The starting design is a 70-residue helical minibinder that lays its second and fourth helices against a DUF3718 domain-containing protein from Pseudidiomarina. All structures and binding effects described here are computed rather than measured, and may be mistaken.

Target sequence: MIGLGTAKKSLLTVMSTALLLTSGAVGAQPALATFGDDVALLFCSQVRHNNSQDFRNKLREYRLRIRDIYPRIRCNGESMIQFAHHSGSAEIGRFIANSVLIRDLYDVGDVSWARQLPQQNSIRQVIEERLQQVSQ

Starting binder sequence: DPNEEFVQRLAREYGASDSMIRLYRRFIRLMPDKFREAVRLAKEKGITDSQELFNFLLGARVAAMEAEMQ

Predicted starting complex, target first:
Amino acid sequence: MIGLGTAKKSLLTVMSTALLLTSGAVGAQPALATFGDDVALLFCSQVRHNNSQDFRNKLREYRLRIRDIYPRIRCNGESMIQFAHHSGSAEIGRFIANSVLIRDLYDVGDVSWARQLPQQNSIRQVIEERLQQVSQ
Amino acid sequence: DPNEEFVQRLAREYGASDSMIRLYRRFIRLMPDKFREAVRLAKEKGITDSQELFNFLLGARVAAMEAEMQ
């Protein structure tokens, strides 16, 4: 006798209910909740376009230092420094590399990443110069 | 200091990283009532993830600063 299908129905029902609950985030949320993701997207956009003046102006406007947010913001799965390099945004990339905590450069993987760049790369040079100062 | 005690309790509750705590300290020192209100709102919304809390509180800080400029 064939009687093996019963457990599938229960599992499928639970999965469907869970999917509906997990996708139930609708527009009743306060604007503050959505701004968290929007703030990260704003800074990532500034990095992508090498808008150094706007980037610095937004930090000042919000009374933020880049070191306050750097290790927690990812741009397309990368750190802001790595994303700056990928985007050709060397000015912003150097500014961020000069401004963040050295511990955070290690923690997000920027040090090992930068060592893979050509030696003449200006972002690599900034990071390595900062590391030399700490080793003193 | 009741602001530092609040941040440390919040950090322990959510398992906050050192980098998150740095933002929270600066936020509560700048705008203590706004920070406490934002934390209460995050809990009302059922936020339990540490990174999600950070994103919410960063957004709340930006919104508070923009409101003051008007």
């Amino acid at each position: 006798m064939i009687g093996l299908g019963t457990a599938k129905k229960s599992l499928l029902t639970v999965m469907s209910t869970a999917l509906l609950l997990t996708s139930g985030a609708v527009g009743a949320q306060p604007a503050l909740a959505t701004f968290g993701d929007d703030v990260a997207l704003l800074f990532c956009s500034q990095v992508r376009h090498n808008n150094s003046q706007d980037f610095r102006n937004k930090l000042r406007e919000y009374r933020l230092r880049i070191r306050d947010i750097y290790p927690r913001i990812r741009c397309n799965g990368e750190s802001m420094i790595q994303f700056a390099h990928h985007s050709g945004s060397a000015e912003i990339g150097r500014f961020i590399a000069n401004s963040v905590l050295i511990r955070d450069l290690y923690d997000v993987g920027d040090v090992s990443w930068a060592r893979q760049l050509p030696q003449q790369n200006s972002i690599r040079q900034v990071i390595e110069e900062r590391l030399q100062q700490v080793s003193q | 200091d009741p602001n530092e005690e609040f941040v440390q309790r919040l950090a322990r509750e959510y398992g906050a990283s050192d980098s998150m705590i740095r933002l929270y300290r600066r936020f509560i020192r700048l705008m203590p009532d706004k920070f406490r209100e934002a934390v209460r709102l995050a809990k009302e919304k059922g936020i339990t993830d540490s990174q999600e809390l950070f994103n919410f509180l960063l957004g709340a800080r930006v919104a508070a600063m923009e409101a003051e400029m008007q």

Binder helix 4 runs along a largely nonpolar surface formed by target V39, Y62, L64 and I69, with binder Q51 and F54 meeting target R72 near one end. Helix 2 faces a more charged region, where binder R22 and R26 pair with target D104 and D68, respectively. Each mutant is made from, and compared with, the best design so far, called the reference.

The first mutant combines M20→E in helix 2 with G59→Q and V62→I in helix 4, and predicted binding moves upward. E20 keeps methionine's contact with target R72 and adds a salt bridge to it. Q59 rests against target V39, which glycine only grazed, and I62 reaches target F43 while retaining V39 and Y62. Charge pairing and fuller packing may both help, but their shares cannot be separated. All three edits enter the reference.

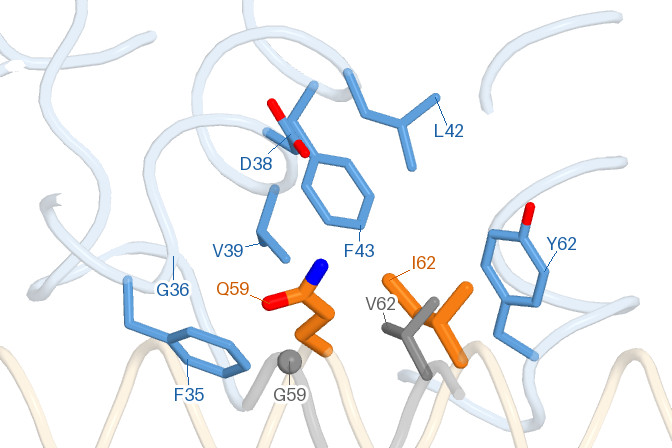
V62→I and G59→Q near target V39, F43 and Y62, with old side chains in gray, new ones in orange and target residues in blue. Dashes in these pictures mark polar contacts in a single prediction; the text goes by what most predictions agree on, which may be fewer bonds.

Under the E68→V variant, in helix 4, interaction with the target is predicted to be disfavoured. Binder E68 only brushes target R63, and valine makes no lasting contact. Removing a negative charge near that arginine may cost some attraction, although the contacts are too faint to establish this. E68 stays.

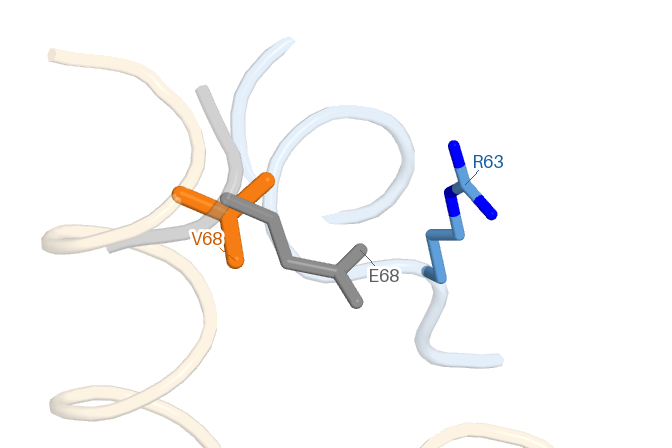
E68→V beside target R63.

If R61→Q is tested, it is expected to come out ahead of the reference. In the reference, this helix 4 arginine hardly meets target Y62 and L64, whereas glutamine hydrogen-bonds to the backbone of target Y62. A shorter, neutral amide plausibly suits this stretch, which also carries the positive target R63 and R65. The edit is carried forward.

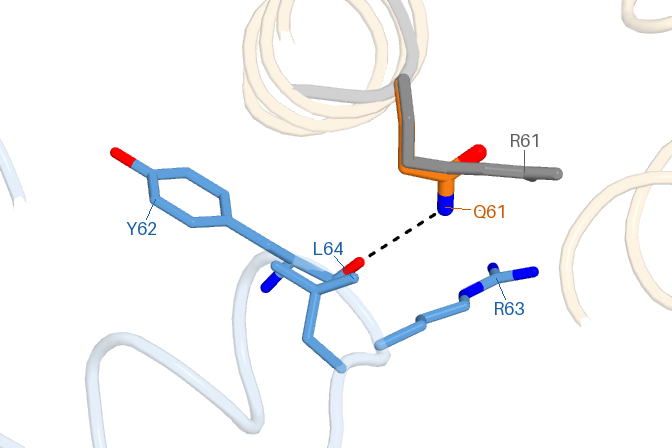
R61→Q with target Y62, R63 and L64.

L23→F, in helix 2, leaves the design a stronger binder in the prediction. Leucine lies against the charged target D68, while phenylalanine settles on target L64, a better match for a hydrophobic side chain. Nearby, binder R22 takes over the salt bridge to target D68 from binder R26 and bonds to the backbone of target R67. Binder Q61 adds a bond to the backbone of target R63. The gain may reflect this whole rearrangement, and F23 joins the reference.

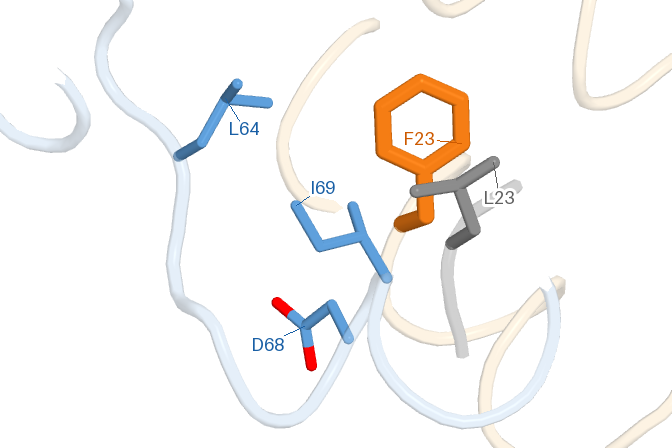
L23→F with target L64, D68 and I69.

Introduced into the reference, F54→L produces a large loss in predicted binding. The helix 4 phenylalanine spans target I69 and R72, but leucine retains only R72. The binder shifts, and its Q51 loses a hydrogen bond to the backbone of target R72. A flat ring can cover both a nonpolar side chain and an arginine, which the smaller, branched leucine apparently cannot do here. F54 is retained.

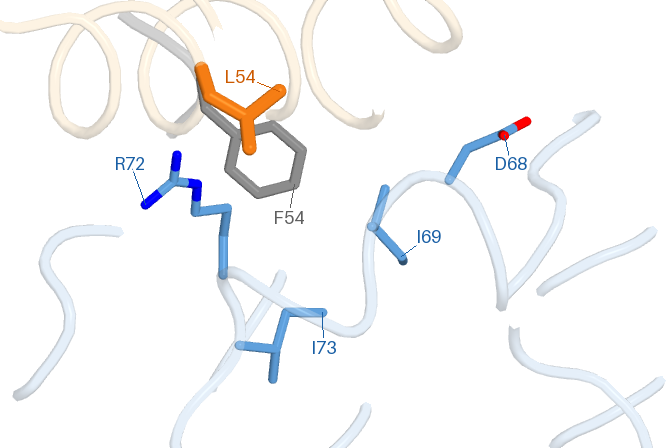
F54→L among target D68, I69, R72 and I73.

If S17→E, M65→V and E66→L are made together, the binder is expected to bind about equally well. E17, in the loop before helix 2, turns a glancing contact with target R72 into a salt bridge. In helix 4, V65 keeps methionine's contacts with target Y62 and R63, and L66 still touches Y62 but gives up glutamate's hydrogen bond. Binder R22 also loses its pairing with target D68. Gains and losses may cancel, and none of the edits is adopted.

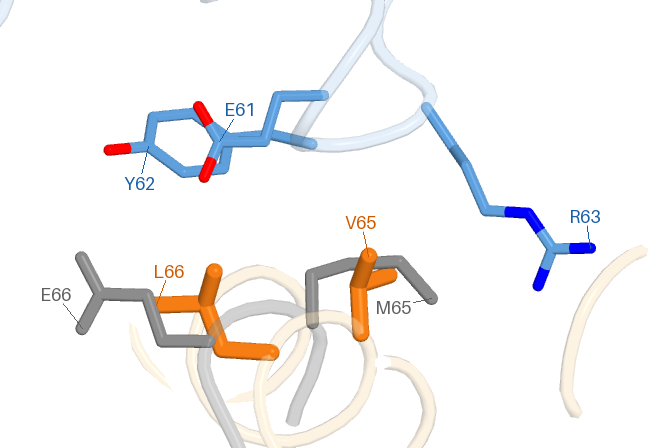
M65→V and E66→L near target E61, Y62 and R63.

For L30→A in helix 2 with F54→W and E66→V in helix 4, predicted binding moves sharply downward. In the reference, these positions contact target R63, the I69 and R72 pair, and Y62, respectively. The mutant cannot be placed reliably, so its contacts are unknown. Tryptophan may be too bulky, alanine offers less surface, and valine cannot hydrogen-bond through its side chain, but no single edit can be blamed. All three are set aside.

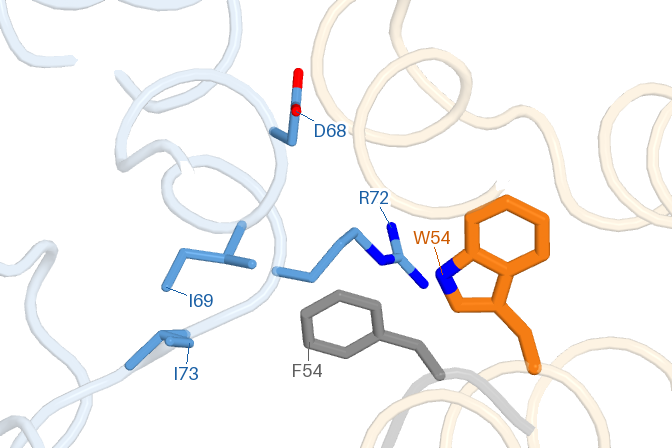
F54→W near target I69 and R72, with the variant laid onto the earlier design's pose.

Under the combination of R22→I, M65→H and E66→N, interaction is predicted to be strongly disfavoured. Again no dependable binding arrangement emerges. Isoleucine in helix 2 cannot reproduce arginine's salt bridges to target D68 and D104, while the two helix 4 edits change the side chains lying on target Y62. Losing the charge pairs is a plausible cause, though it is not isolated. The reference stands.

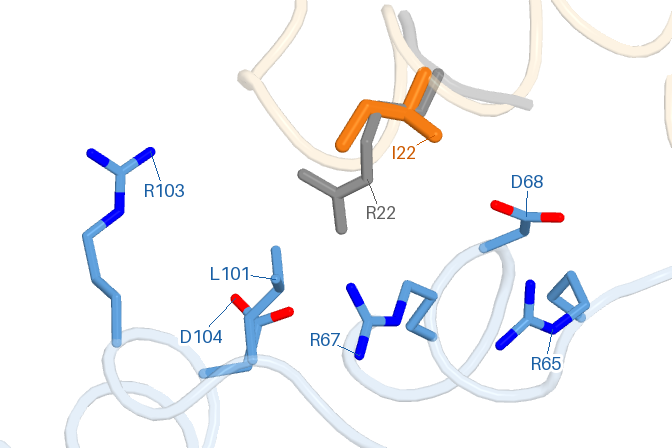
R22→I near target R67, D68, L101 and D104.

If D18→Q is tested, it should come out level with the reference in predicted binding. The aspartate, early in helix 2, forms a salt bridge with target R103, and glutamine has no persistent partner. This pair seems to contribute little, perhaps because water competes for charges at the rim of an interface. D18 is kept.

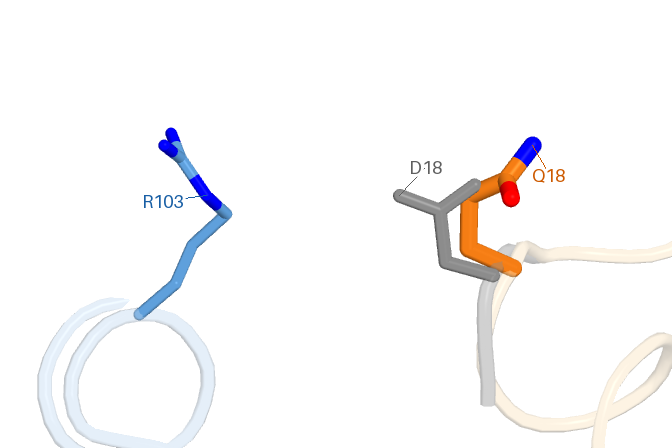
D18→Q beside target R103.

M65→I leaves the design about as good a binder, as modelled. Isoleucine sits against target Y62 and R63 just as methionine does, suggesting that this helix 4 site accepts a branched nonpolar side chain. Binder E68 gains a salt bridge to target R63 and binder I62 loses touch with target F43, with no net benefit. The edit is not taken up.

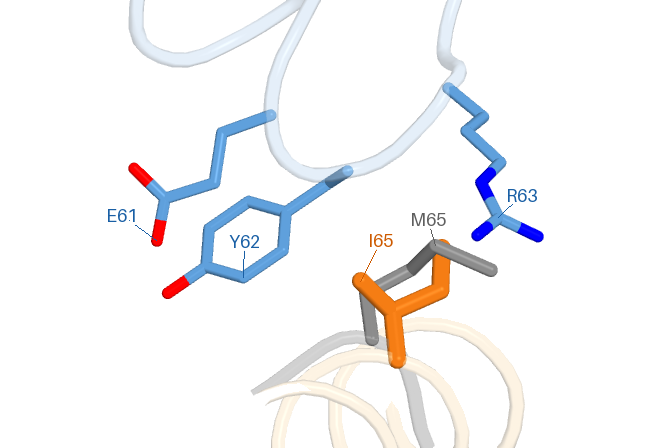
M65→I with target E61, Y62 and R63.

Introduced into the reference, F23→M produces a predicted loss in binding. Methionine leaves target L64 and only skims target D68. Binder F27 picks up the L64 contact, but binder R22 loses its salt bridge to target D68 and binder Q61 its bond to the backbone of target R63. Both interactions arrived with F23, so the rigid ring may help organise its neighbours in a way that leucine and methionine do not. F23 remains.

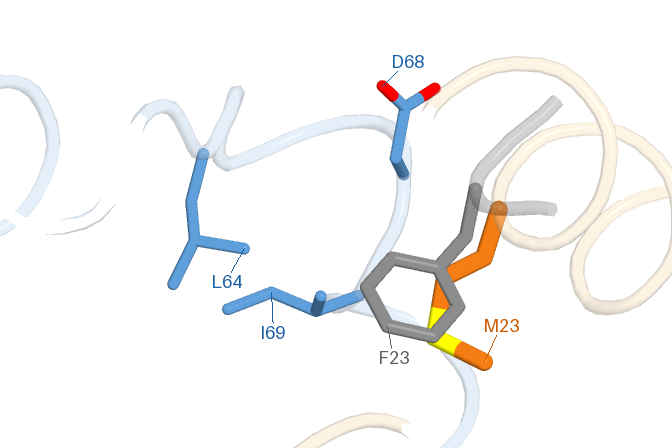
F23→M with target L64, D68 and I69.

If Q59→N is made, the binder is predicted to bind equally well. The shorter amide in helix 4 keeps the contact with target V39, and both touches target F35 and hydrogen-bonds to its backbone. Binder I62 meanwhile slips off target F43. The additional contacts bring no evident advantage, and Q59 stays.

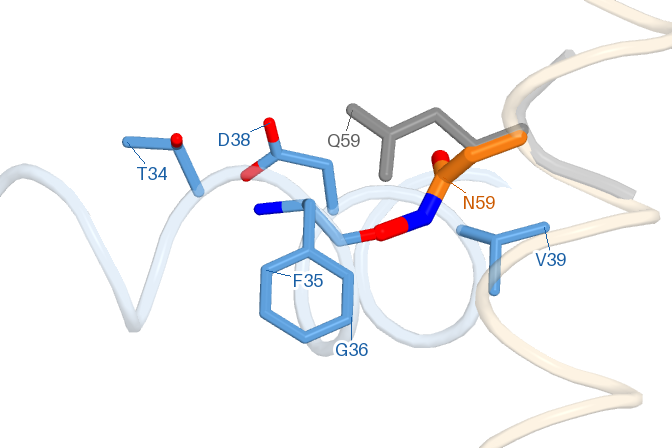
Q59→N near target F35, G36 and V39.

With E20→T, F54→Y and I62→V together, the computed direction of binding is steeply downward. T20 replaces the salt bridge to target R72 with a hydrogen bond, and V62 contacts target V39 in place of F43, keeping Y62. Y54 still lies on target I69 and R72 and adds a hydrogen bond to the backbone of target D68. That bond may not repay the cost of burying a hydroxyl, but the other edits also undo contacts gained earlier, so the cause is unresolved. The mutant is dropped.

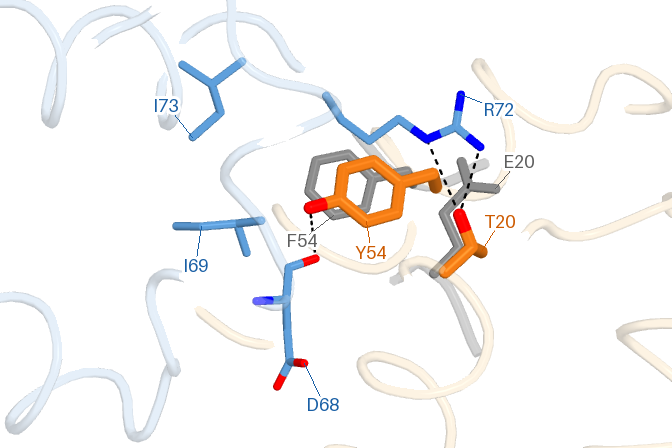
F54→Y and E20→T near target D68, I69 and R72.

Under the R22→K variant, interaction with the target is expected to be disfavoured. Arginine bridges target D68 and D104 and bonds to the backbone of target R67, whereas lysine scarcely reaches target D68 and L101. The binder moves, and new hydrogen bonds from its S19 to target D104 and its S50 to target R72 do not make up the difference. Since charge is conserved, arginine's reach and multiple hydrogen-bond donors probably matter. R22 is retained.

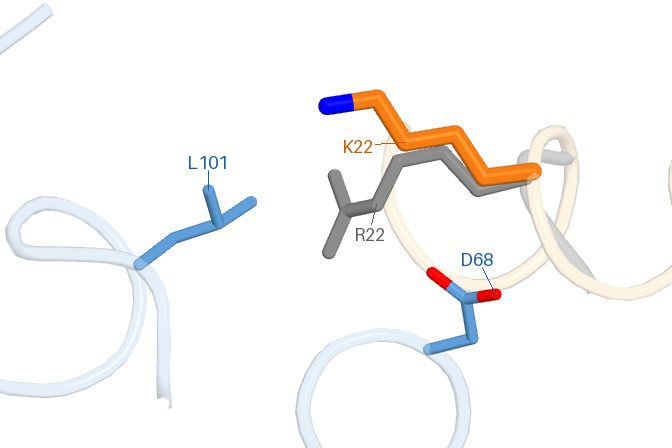
R22→K near target D68 and L101, with the old binder laid onto the new pose.

If F54→H is tested, it is predicted to come out far behind the reference. Phenylalanine covers target I69 and R72, but the histidine mutant has no trustworthy placement on the target. Histidine is aromatic yet smaller and more polar. Together with the leucine result, this suggests that the site needs a ring of sufficient size and hydrophobicity. The reference keeps F54.

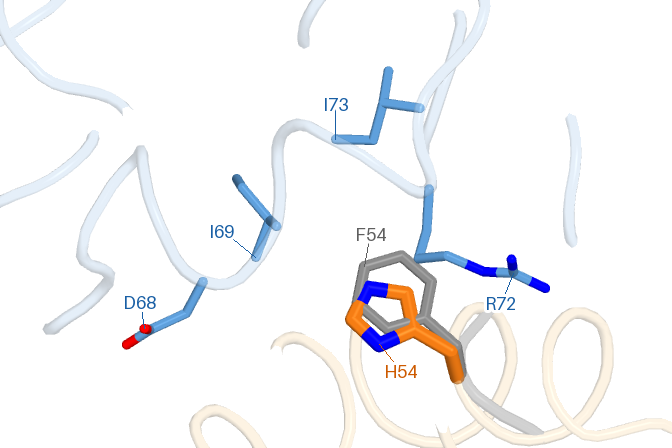
F54→H near target I69 and R72, with the variant laid onto the earlier design's pose.

R26→Y, in helix 2, leaves the design a weaker binder by prediction. Tyrosine preserves the hydrogen bond to the backbone of target R63 and the contact with target R65, adds packing against R63, and removes a positive charge close to R65. These changes look harmless or helpful. However, binder R22 loses its links to target R67 and D68, and binder F23 moves from target L64 to I69, so the cost may be indirect. R26 stays.

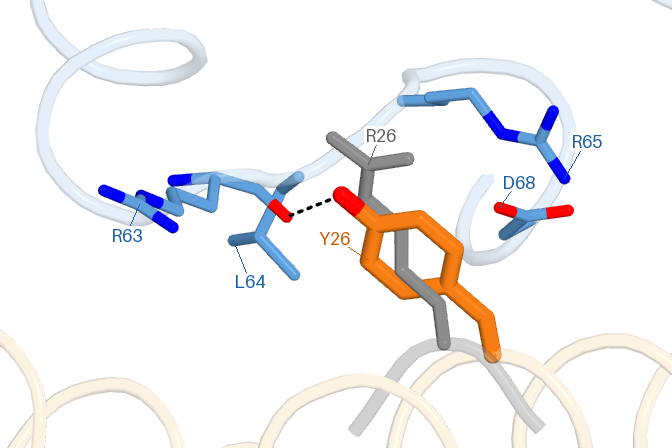
R26→Y with target R63, L64, R65 and D68.

Introduced into the reference, M65→L produces no net change in computed binding. Leucine rests on target Y62 and R63, and the rest of the interface is undisturbed. As with isoleucine, nonpolar bulk seems to matter more here than exact shape. M65 is left in place.

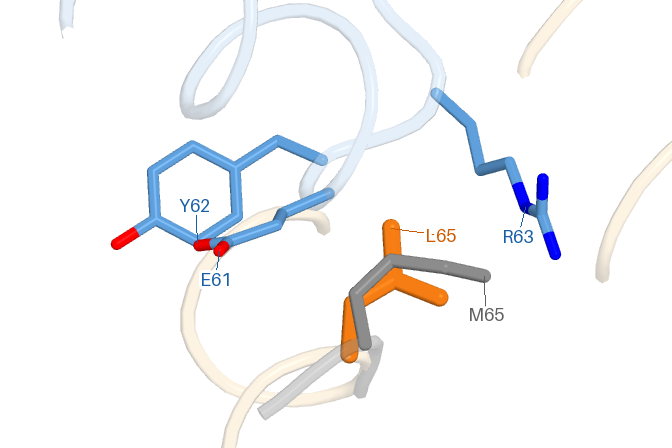
M65→L with target E61, Y62 and R63.

If L58→Y is made, the binder is predicted to bind far worse. Leucine, in the middle of helix 4, nestles against target V39 and L64, and with tyrosine no credible complex is obtained. A larger ring bearing a hydroxyl probably fits this hydrophobic hollow poorly, though there are no new contacts from which to judge. L58 is kept.

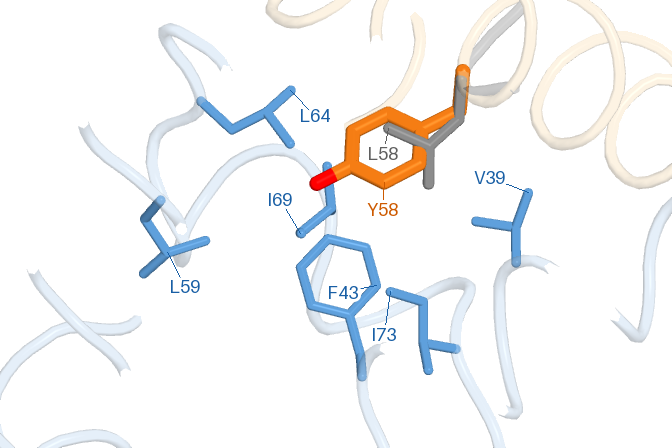
L58→Y among target V39, F43, L64 and I69, with the variant laid onto the earlier design's pose.

For Q59→K, predicted binding moves in neither direction. Lysine maintains the contact with target V39 and adds a salt bridge to target D38, while binder F23 loses contact with target L64. Glutamine, asparagine and lysine thus perform alike, which suggests a tolerant, partly exposed position. The edit is not adopted.

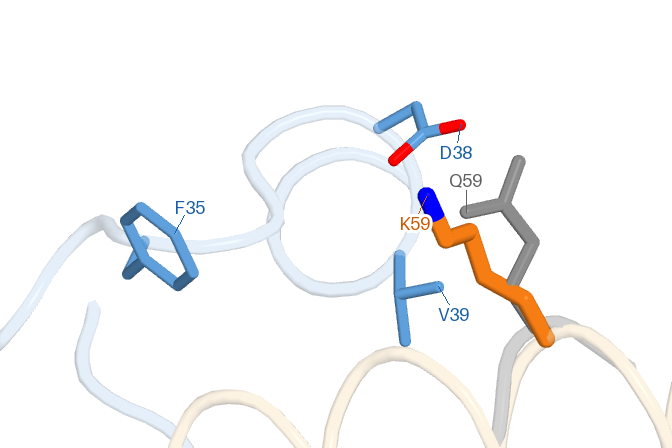
Q59→K with target F35, D38 and V39.

The best design overall carries M20→E, L23→F, G59→Q, R61→Q and V62→I. It is predicted to bind far better than the starting design, and its interface is modelled with confidence.

Final binder sequence: DPNEEFVQRLAREYGASDSEIRFYRRFIRLMPDKFREAVRLAKEKGITDSQELFNFLLQAQIAAMEAEMQ

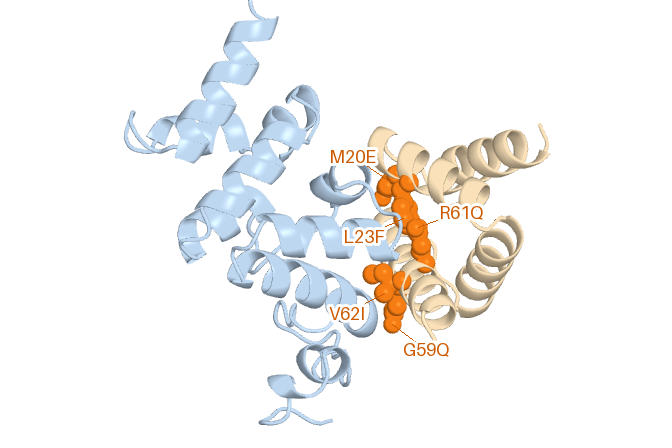
The whole final complex, with the target in pale blue, the binder in pale orange and the side chains that differ from the start as orange spheres.

For this target, the predictions favour a closely fitted hydrophobic core: binder F54 across target I69 and R72, binder L58 against target V39 and L64, and binder F23 near target L64. Around it, they favour arginine at binder position 22 to reach target D68 and D104, and glutamine at 61 to bond with the backbone of target Y62 and R63. Binder R26 and E68 are worth keeping, although the reasons are less clear. Binder E20, opposite target R72, and I62, against target F43 and Y62, are supported only as part of combined edits.

The predictions allow more freedom elsewhere on the binder. Position 65 accepts methionine, isoleucine or leucine, position 59 accepts several polar side chains, and position 18 can do without its charge. They argue against leucine or histidine at 54, tyrosine at 58 or 26, methionine at 23, lysine at 22 and valine at 68. Tryptophan and tyrosine at 54 are suspect but appear only alongside other edits. Extra salt bridges at the rim bring no evident gain, so the predictions favour preserving the core and the polar network around binder R22 over adding peripheral contacts.